# Side-chain chemistry at the interface of a minibinder and a DUF3494 domain-containing protein

The chosen site on this DUF3494 domain-containing protein posed a mixed chemical problem. Its strands and loops presented aromatic, aliphatic and methionine side chains among acidic and basic ones, so a binder had to cover nonpolar surface without stranding charges. All structures and effects described here came from computation rather than experiment.

Target sequence: MAANKNIRIGPVALTTTLTTNILNPQTLTGGVSAGGTSNTATYLLIRHIRIANKTASAATFSLWIGATGANTAGTEFMGTAQSVPANSYVDWYGMIRLDTADFLVGGAGTTTALTFEAEGEIGVAG

Starting binder, 64 residues in four helices: QSYEEAMEFMRNSEDARRLWRFMARNPERYFSGFFREPGESEEENRERYLRRMMEAMREMREEQ

Here is the predicted structure of the unmutated complex.
């Protein structure tokens, strides 16, 4: 049986390389360990994303869900070039699943402006 | 329709994958405009997304 665990991801800086893999279950560990060992996640349910702008100028981000490094048209998650106001943030509250072959991919339109963080639930073994 | 019901649905890999594939056929319908709006609470944002996801689940079932 998979053991589910709440998890917090980030904050991490977004780069301008829009093929950057931001999230994938295989880089996460957690869940119940009978022997004291963390297990690698086999899926991630993302419930909240925050993207924050610590600069005095608005900056944009783009996100996709797909294979490693993929930003194929039609796979945009919440649109492209979405603006975050200066000294502010945007939130998304919802629910989306990433399996081991799924990646949240993307980045920002401007370097060193935006940070990404997320909260969700991971499953191990599954 | 509850958030917990949706979570349980999404814990099943085949159901979640099927829903994602269904929604991805029409990304403008299912993925646009879901960032939290000015004046919207986190619960209102979550409820708005959940309603859209539940609509997709119904539409997917009707296709079958």
């Amino acid at each position: 049986m998979a053991a589910n665990k709440n998890i917090r991801i980030g904050p991490v800086a977004l780069t301008t390389t829009l093929t950057t893999n931001i999230l994938n279950p295989q880089t996460l560990t957690g869940g119940v360990s009978a022997g004291g060992t963390s297990n690698t996640a086999t899926y991630l349910l993302i419930r909240h994303i925050r993207i924050a702008n610590k600069t005095a100028s608005a900056a944009t981000f783009s996100l996709w869900i797909g294979a490693t490094g993929a930003n194929t048209a039609g796979t945009e998650f919440m649109g492209t070039a979405q603006s975050v106001p200066a000294n502010s943030y945007v939130d998304w509250y919802g629910m989306i699943r990433l399996d081991t072959a799924d990646f949240l991919v993307g980045g920002a339109g401007t370097t060193t402006a935006l940070t990404f963080e997320a909260e969700g639930e991971i499953g191990v073994a599954g | 329709q509850s958030y917990e019901e949706a979570m349980e649905f999404m814990r099943n890999s085949e159901d979640a994958r099927r829903l994602w594939r269904f929604m991805a056929r029409n990304p403008e319908r299912y993925f646009s405009g879901f960032f939290r709006e000015p004046g919207e609470s986190e619960e209102e944002n979550r409820e708005r997304y959940l309603r859209r996801m539940m609509e997709a689940m119904r539409e997917m079932r009707e296709e079958q």

A script made each candidate by changing the baseline, the best design so far, which was replaced only when outperformed. Changes came in groups, so their individual effects were never isolated.

## 1. F35->G and N45->R

The binder's loop residue F35 lay against target F61, M78, V90, D91 and W92, while N45, in helix 4, touched Y93 and hydrogen-bonded to its backbone. The pair was predicted to be deleterious. No reliable complex emerged; glycine presumably left the nonpolar patch uncovered, and arginine may have been too long for the hydrogen bond.

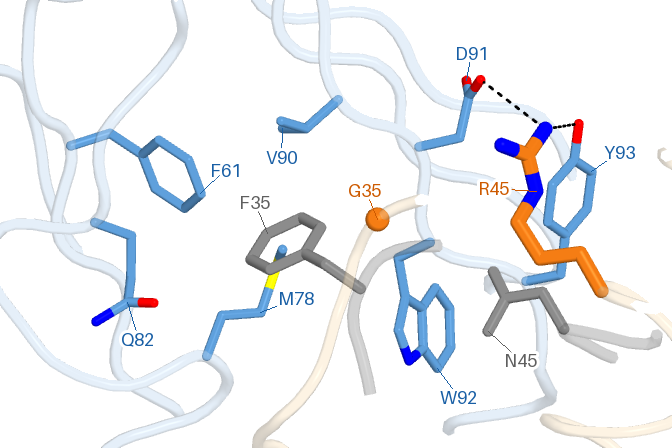
F35->G and N45->R near target F61, M78, W92 and Y93, with old side chains gray, new ones orange and target residues blue. In every panel, a dashed line is a polar contact in that particular model; the text counts only contacts that most of the models share.

## 2. A6->Q, F31->L and Y49->E

In helix 1, A6 touched target M95; in helix 3, F31 grazed E76 and M78. Y49, in helix 4, covered W92, G94 and M95 and hydrogen-bonded to the M95 backbone. Predicted affinity decreased, and the placement became uncertain. Glutamate plausibly put a charge where an aromatic ring had fitted.

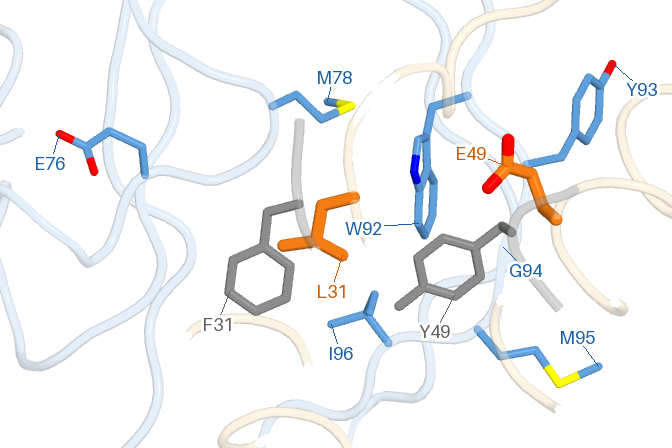
Y49->E and F31->L beside target E76, M78, W92 and M95.

## 3. R11->E, F34->Y and N45->D

R11, in helix 1, formed a salt bridge with target E121 and a backbone hydrogen bond with R97. Loop residue F34 brushed W92, and N45 held Y93. This candidate underperformed badly in silico, without a dependable pose. Glutamate could repel E121, and aspartate cannot donate asparagine's side-chain hydrogen bond.

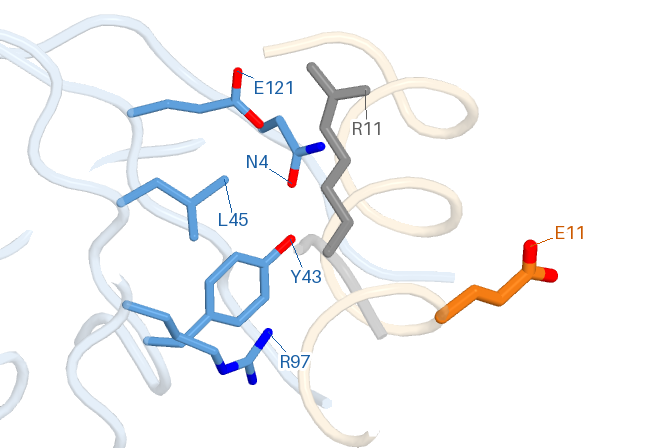
R11->E, overlaid on the baseline pose, near target R97 and E121.

## 4. Y3->Q and M53->S

Y3, in helix 1, rested on target R47 and M95, and M53, in helix 4, just reached M95. These changes were predicted to destabilize the complex. Its geometry was unresolved, but smaller polar residues probably sheltered M95 less well.

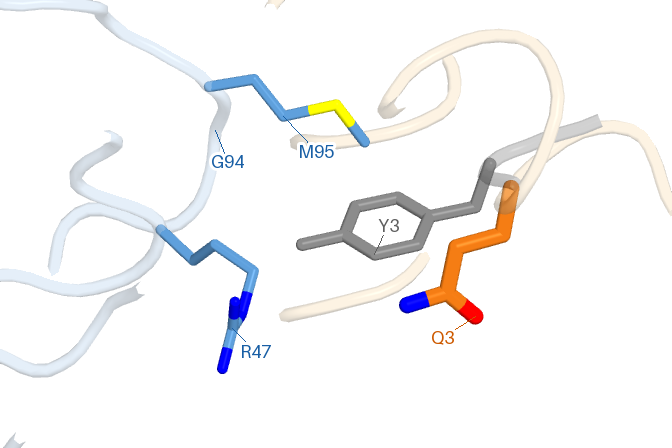
Y3->Q beside target R47, G94 and M95.

## 5. A16->E, F35->Y and R36->H

A16, in helix 2, touched target R97, and F35 occupied the F61 patch. Neighboring R36 bound D91 through both a salt bridge and a backbone hydrogen bond. Predicted affinity fell sharply, with no credible placement. The tyrosine hydroxyl may have suited the patch poorly, and histidine lacks arginine's reach and dependable charge.

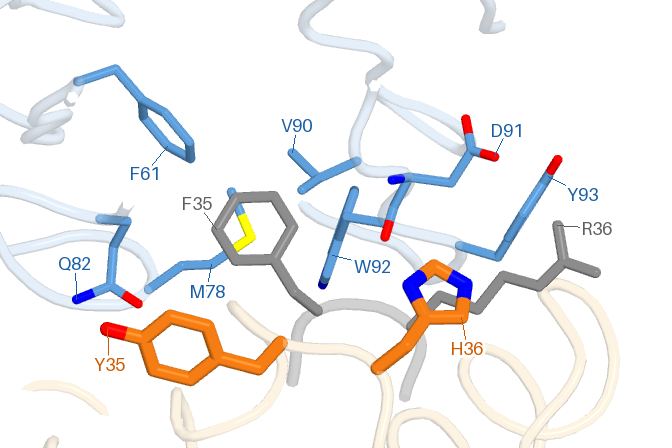
F35->Y and R36->H, overlaid on the baseline pose, near target F61, M78 and D91.

## 6. N12->D, F35->D and Y49->R

N12, in a loop, skimmed target R97, whereas F35 and Y49 packed on either side of W92. The combination was predicted to be strongly deleterious. No trustworthy pose resulted, perhaps because two rings on largely nonpolar surface had become charges.

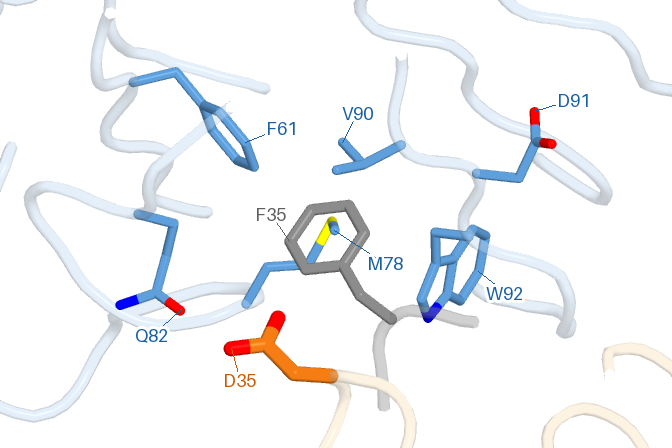
F35->D among target F61, M78, V90 and W92.

## 7. R11->P and R36->M

These arginines paired with target E121 and D91, respectively. The candidate underperformed the baseline in silico and could not be placed with confidence. Neither replacement can form a salt bridge, and proline may also have distorted the end of helix 1.

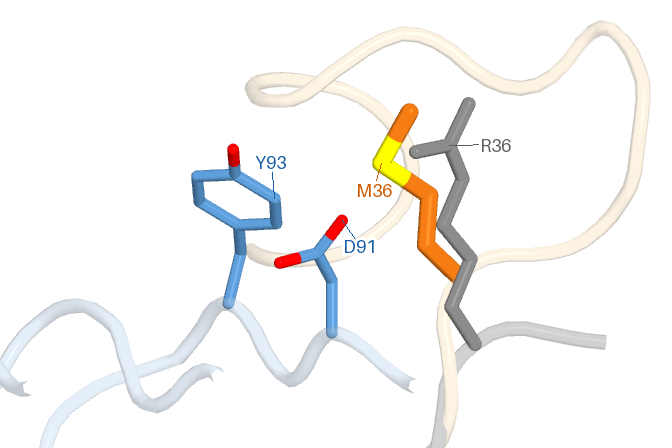
R36->M beside target D91 and Y93.

## 8. R11->N and Y49->W

R11 engaged target R97 and E121, and Y49 spanned W92 to M95. A large destabilization of the complex was predicted, leaving the binding mode unclear. Asparagine is short and uncharged, while tryptophan, although aromatic, is bulkier than tyrosine and lacks the hydroxyl that likely bonded to M95.

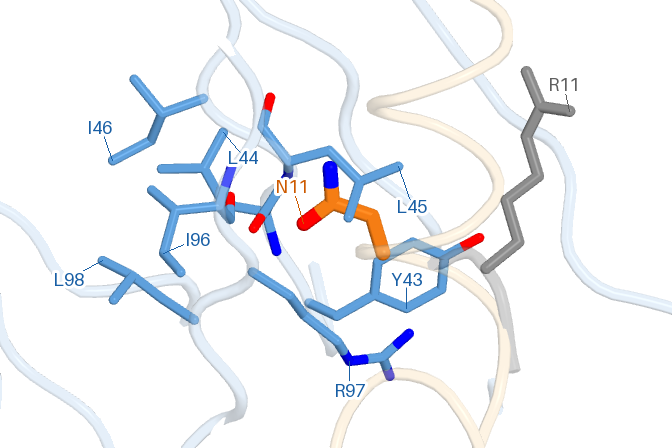
R11->N, overlaid on the baseline pose, near target Y43, L45 and R97.

## 9. A6->N, R17->S and E42->L

A6 adjoined target M95, R17 in helix 2 formed a salt bridge with D99, and E42 in helix 4 leaned on Y93. Predicted affinity decreased steeply. Without a settled pose, the loss of the D99 pairing and a polar group beside M95 remained only possible explanations.

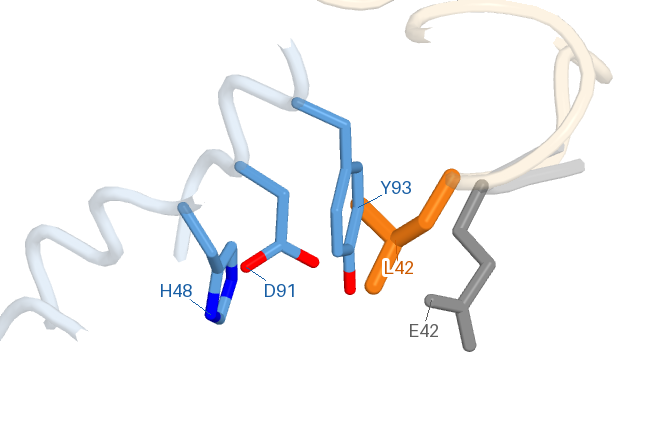
E42->L, overlaid on the baseline pose, near target H48, D91 and Y93.

## 10. W20->L and F34->I

W20, in helix 2, sat on target I65 and I96, while F34 had only marginal contact with W92. The pair was predicted to be beneficial and entered the baseline. L20 kept both contacts and added L98 and D102, and I34 packed against F77, M78 and W92. Binder P27, F31 and R36 gained contacts with target E76, F77 and Y93, respectively, although A16 loosened from R97. The smaller side chains may have let the surfaces settle closer together.

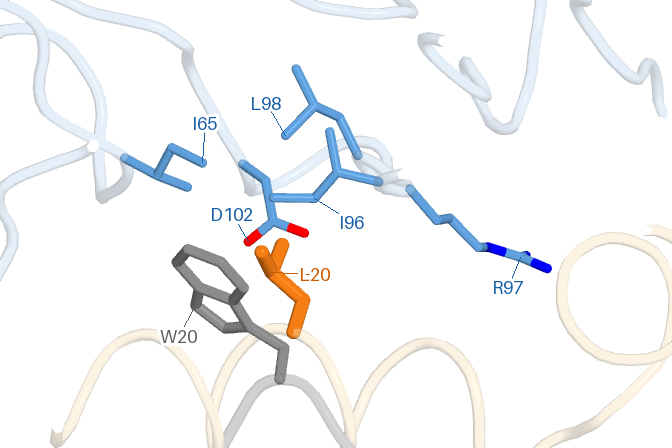
W20->L among target I65, I96, L98 and D102.

## 11. M7->I and M10->L

Both methionines of helix 1 lay on target L45 and M95. M7 also reached R47, while M10 touched I96 and R97 and made a backbone hydrogen bond with R97. The changes were predicted to destabilize the complex severely. I7 had no persistent contact and L10 retained only M95; a new salt bridge from binder R17 to D102 did not compensate. Branched side chains may have been unable to follow this surface as flexible methionine did.

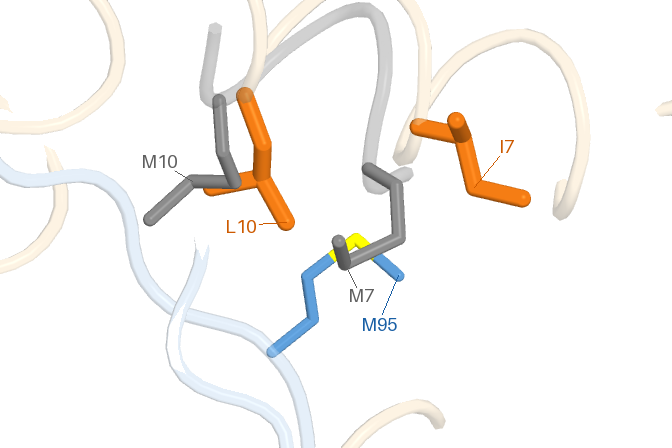
M10->L and M7->I near target M95, with the baseline binder overlaid on the new pose.

## 12. M7->D and R46->Y

M7 contacted target L45, R47 and M95, and R46, in helix 4, lay on Y93. The predicted effect was essentially neutral, so the baseline stood. D7 kept M95 and formed a salt bridge with R47, and Y46 extended from Y93 to G94 and M95. Binder Y3 and A6 lost M95, however, and L20 lost D102, perhaps cancelling those gains.

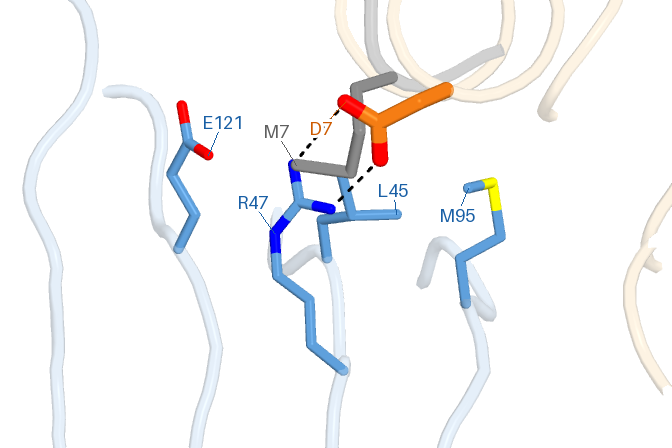
M7->D beside target L45, R47, M95 and E121.

## 13. M7->T and A16->G

M7 still spanned target L45, R47 and M95, whereas A16 now only grazed R97. This candidate outperformed the baseline in silico and replaced it. T7 touched M95 alone, G16 remained marginal, and binder R11 approached the like-charged R47. These contacts did not explain the gain, but they suggested that M10 had been the more important methionine.

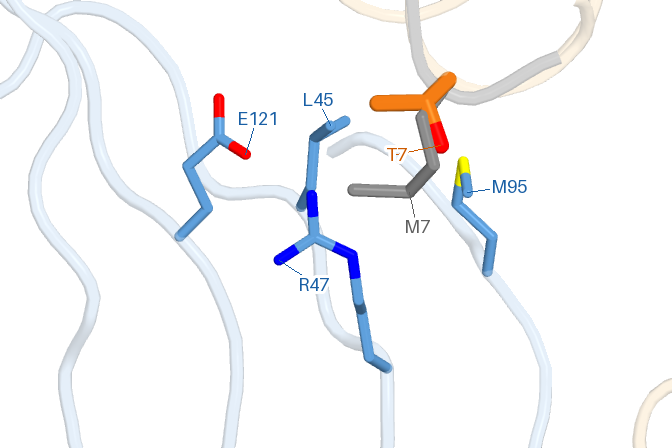
M7->T near target L45, R47 and M95.

## 14. S13->P, N26->R and R36->K

S13, at the start of helix 2, brushed target R97 and D99, and loop residue N26 had no lasting contact. R36 touched D91 and Y93, holding D91 by a salt bridge and a backbone hydrogen bond. Predicted affinity increased, and all three changes were carried forward. K36 kept the packing and hydrogen bond but not the salt bridge, while P13 and R26 added no contacts. Binder F31 gained I65, and L20 lost D102. Proline may have steadied the start of its helix, although the contacts offered no clear cause.

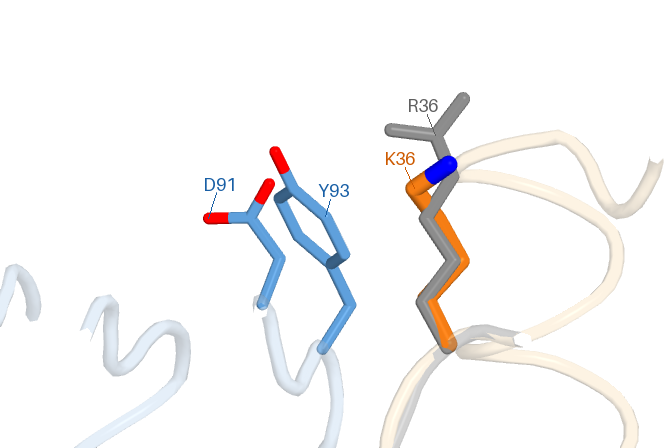
R36->K beside target D91 and Y93.

## 15. I34->L and N45->R

I34 nestled against target F77, M78 and W92, and N45 still bonded to the Y93 backbone. The pair was predicted to be highly deleterious and gave no reliable pose. Arginine at 45 had also accompanied a decline in candidate 1, making it the likelier cause, though leucine's different branching could have contributed.

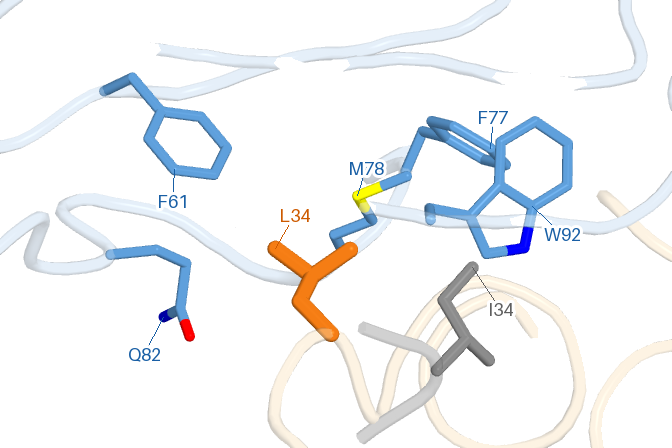
I34->L, overlaid on the baseline pose, near target F77, M78 and W92.

## 16. P13->E, P27->K and N45->W

P13 lightly touched target R97 and D99, P27 in helix 3 rested on G74 and E76, and N45 held Y93. In silico, the candidate underperformed by a wide margin, and its placement was doubtful. Removing two prolines may have loosened the helix starts, while tryptophan probably could not reproduce asparagine's compact hydrogen bond.

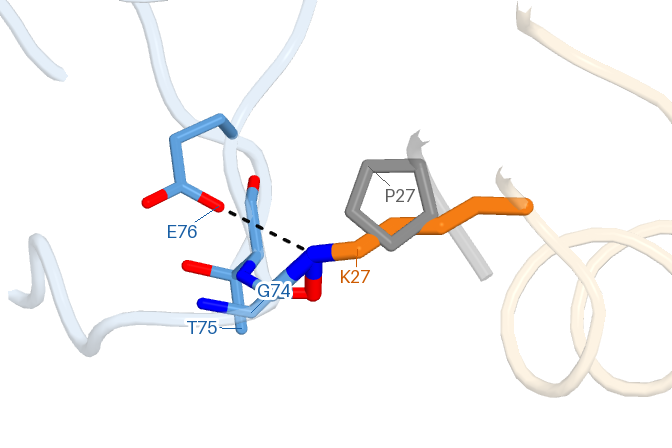
P27->K beside target G74, T75 and E76.

## 17. R11->A and F35->W

R11 bonded to target R97 and E121 while lying near R47, and F35 covered F61, M78 and V90. Predicted affinity decreased, so neither change was kept. W35 additionally reached target I49, I51, L63, D91 and W92, and binder L20 gained L98 and D102. A11 kept the backbone hydrogen bond but lost the salt bridge, and M10 no longer packed on L45 or R97. Losses along helix 1 may have outweighed the larger ring's contacts.

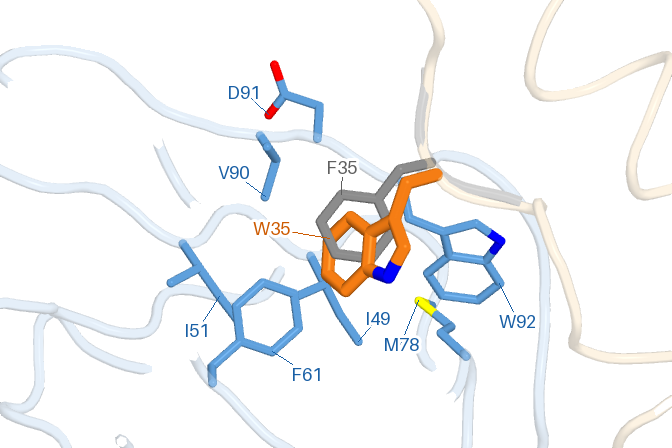
F35->W among target I49, I51, F61, M78 and W92.

## The resulting design and the preferences of the site

Candidate 14 was the best overall, carrying M7->T, S13->P, A16->G, W20->L, N26->R, F34->I and R36->K. It far outperformed the starting design in silico, with a confidently modelled interface.

Final sequence: QSYEEATEFMRNPEDGRRLLRFMARRPERYFSGIFKEPGESEEENRERYLRRMMEAMREMREEQ

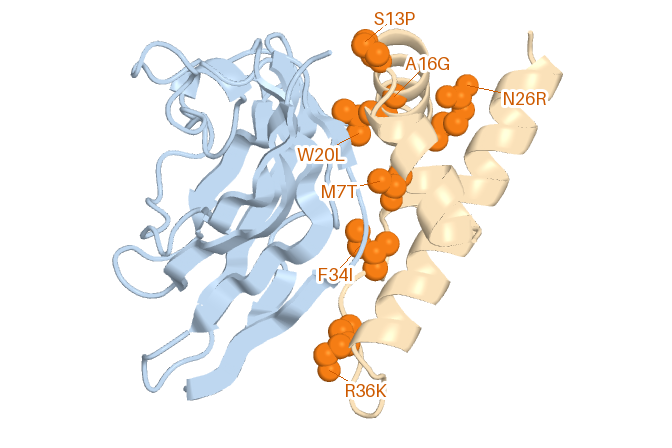
The final complex, with the target pale blue, the binder pale orange and side chains differing from the start as orange spheres.

Although grouped changes left each attribution tentative, the predictions favored nonpolar side chains of the appropriate shape: binder M10 across target L45 and M95 to R97, L20 on I65 and I96, I34 on F77, M78 and W92, and F35 on F61, M78 and V90. They also favored hydrogen bonds to the target's strand and loop backbone, from K36 to D91, N45 to Y93 and Y49 to M95. Around this core, binder Y3, T7 and M53 covered M95, and arginines at 11, 17 and 21 paired with target E121, D99 and D102. Position 7 accepted small polar residues, and position 36 did not need its salt bridge.

The predictions disfavored every candidate that replaced binder M10, R11, F35, N45 or Y49. They argued particularly against placing charges on the nonpolar patches, giving up the E121 pairing, or assuming that a larger side chain with more contacts would make a better design.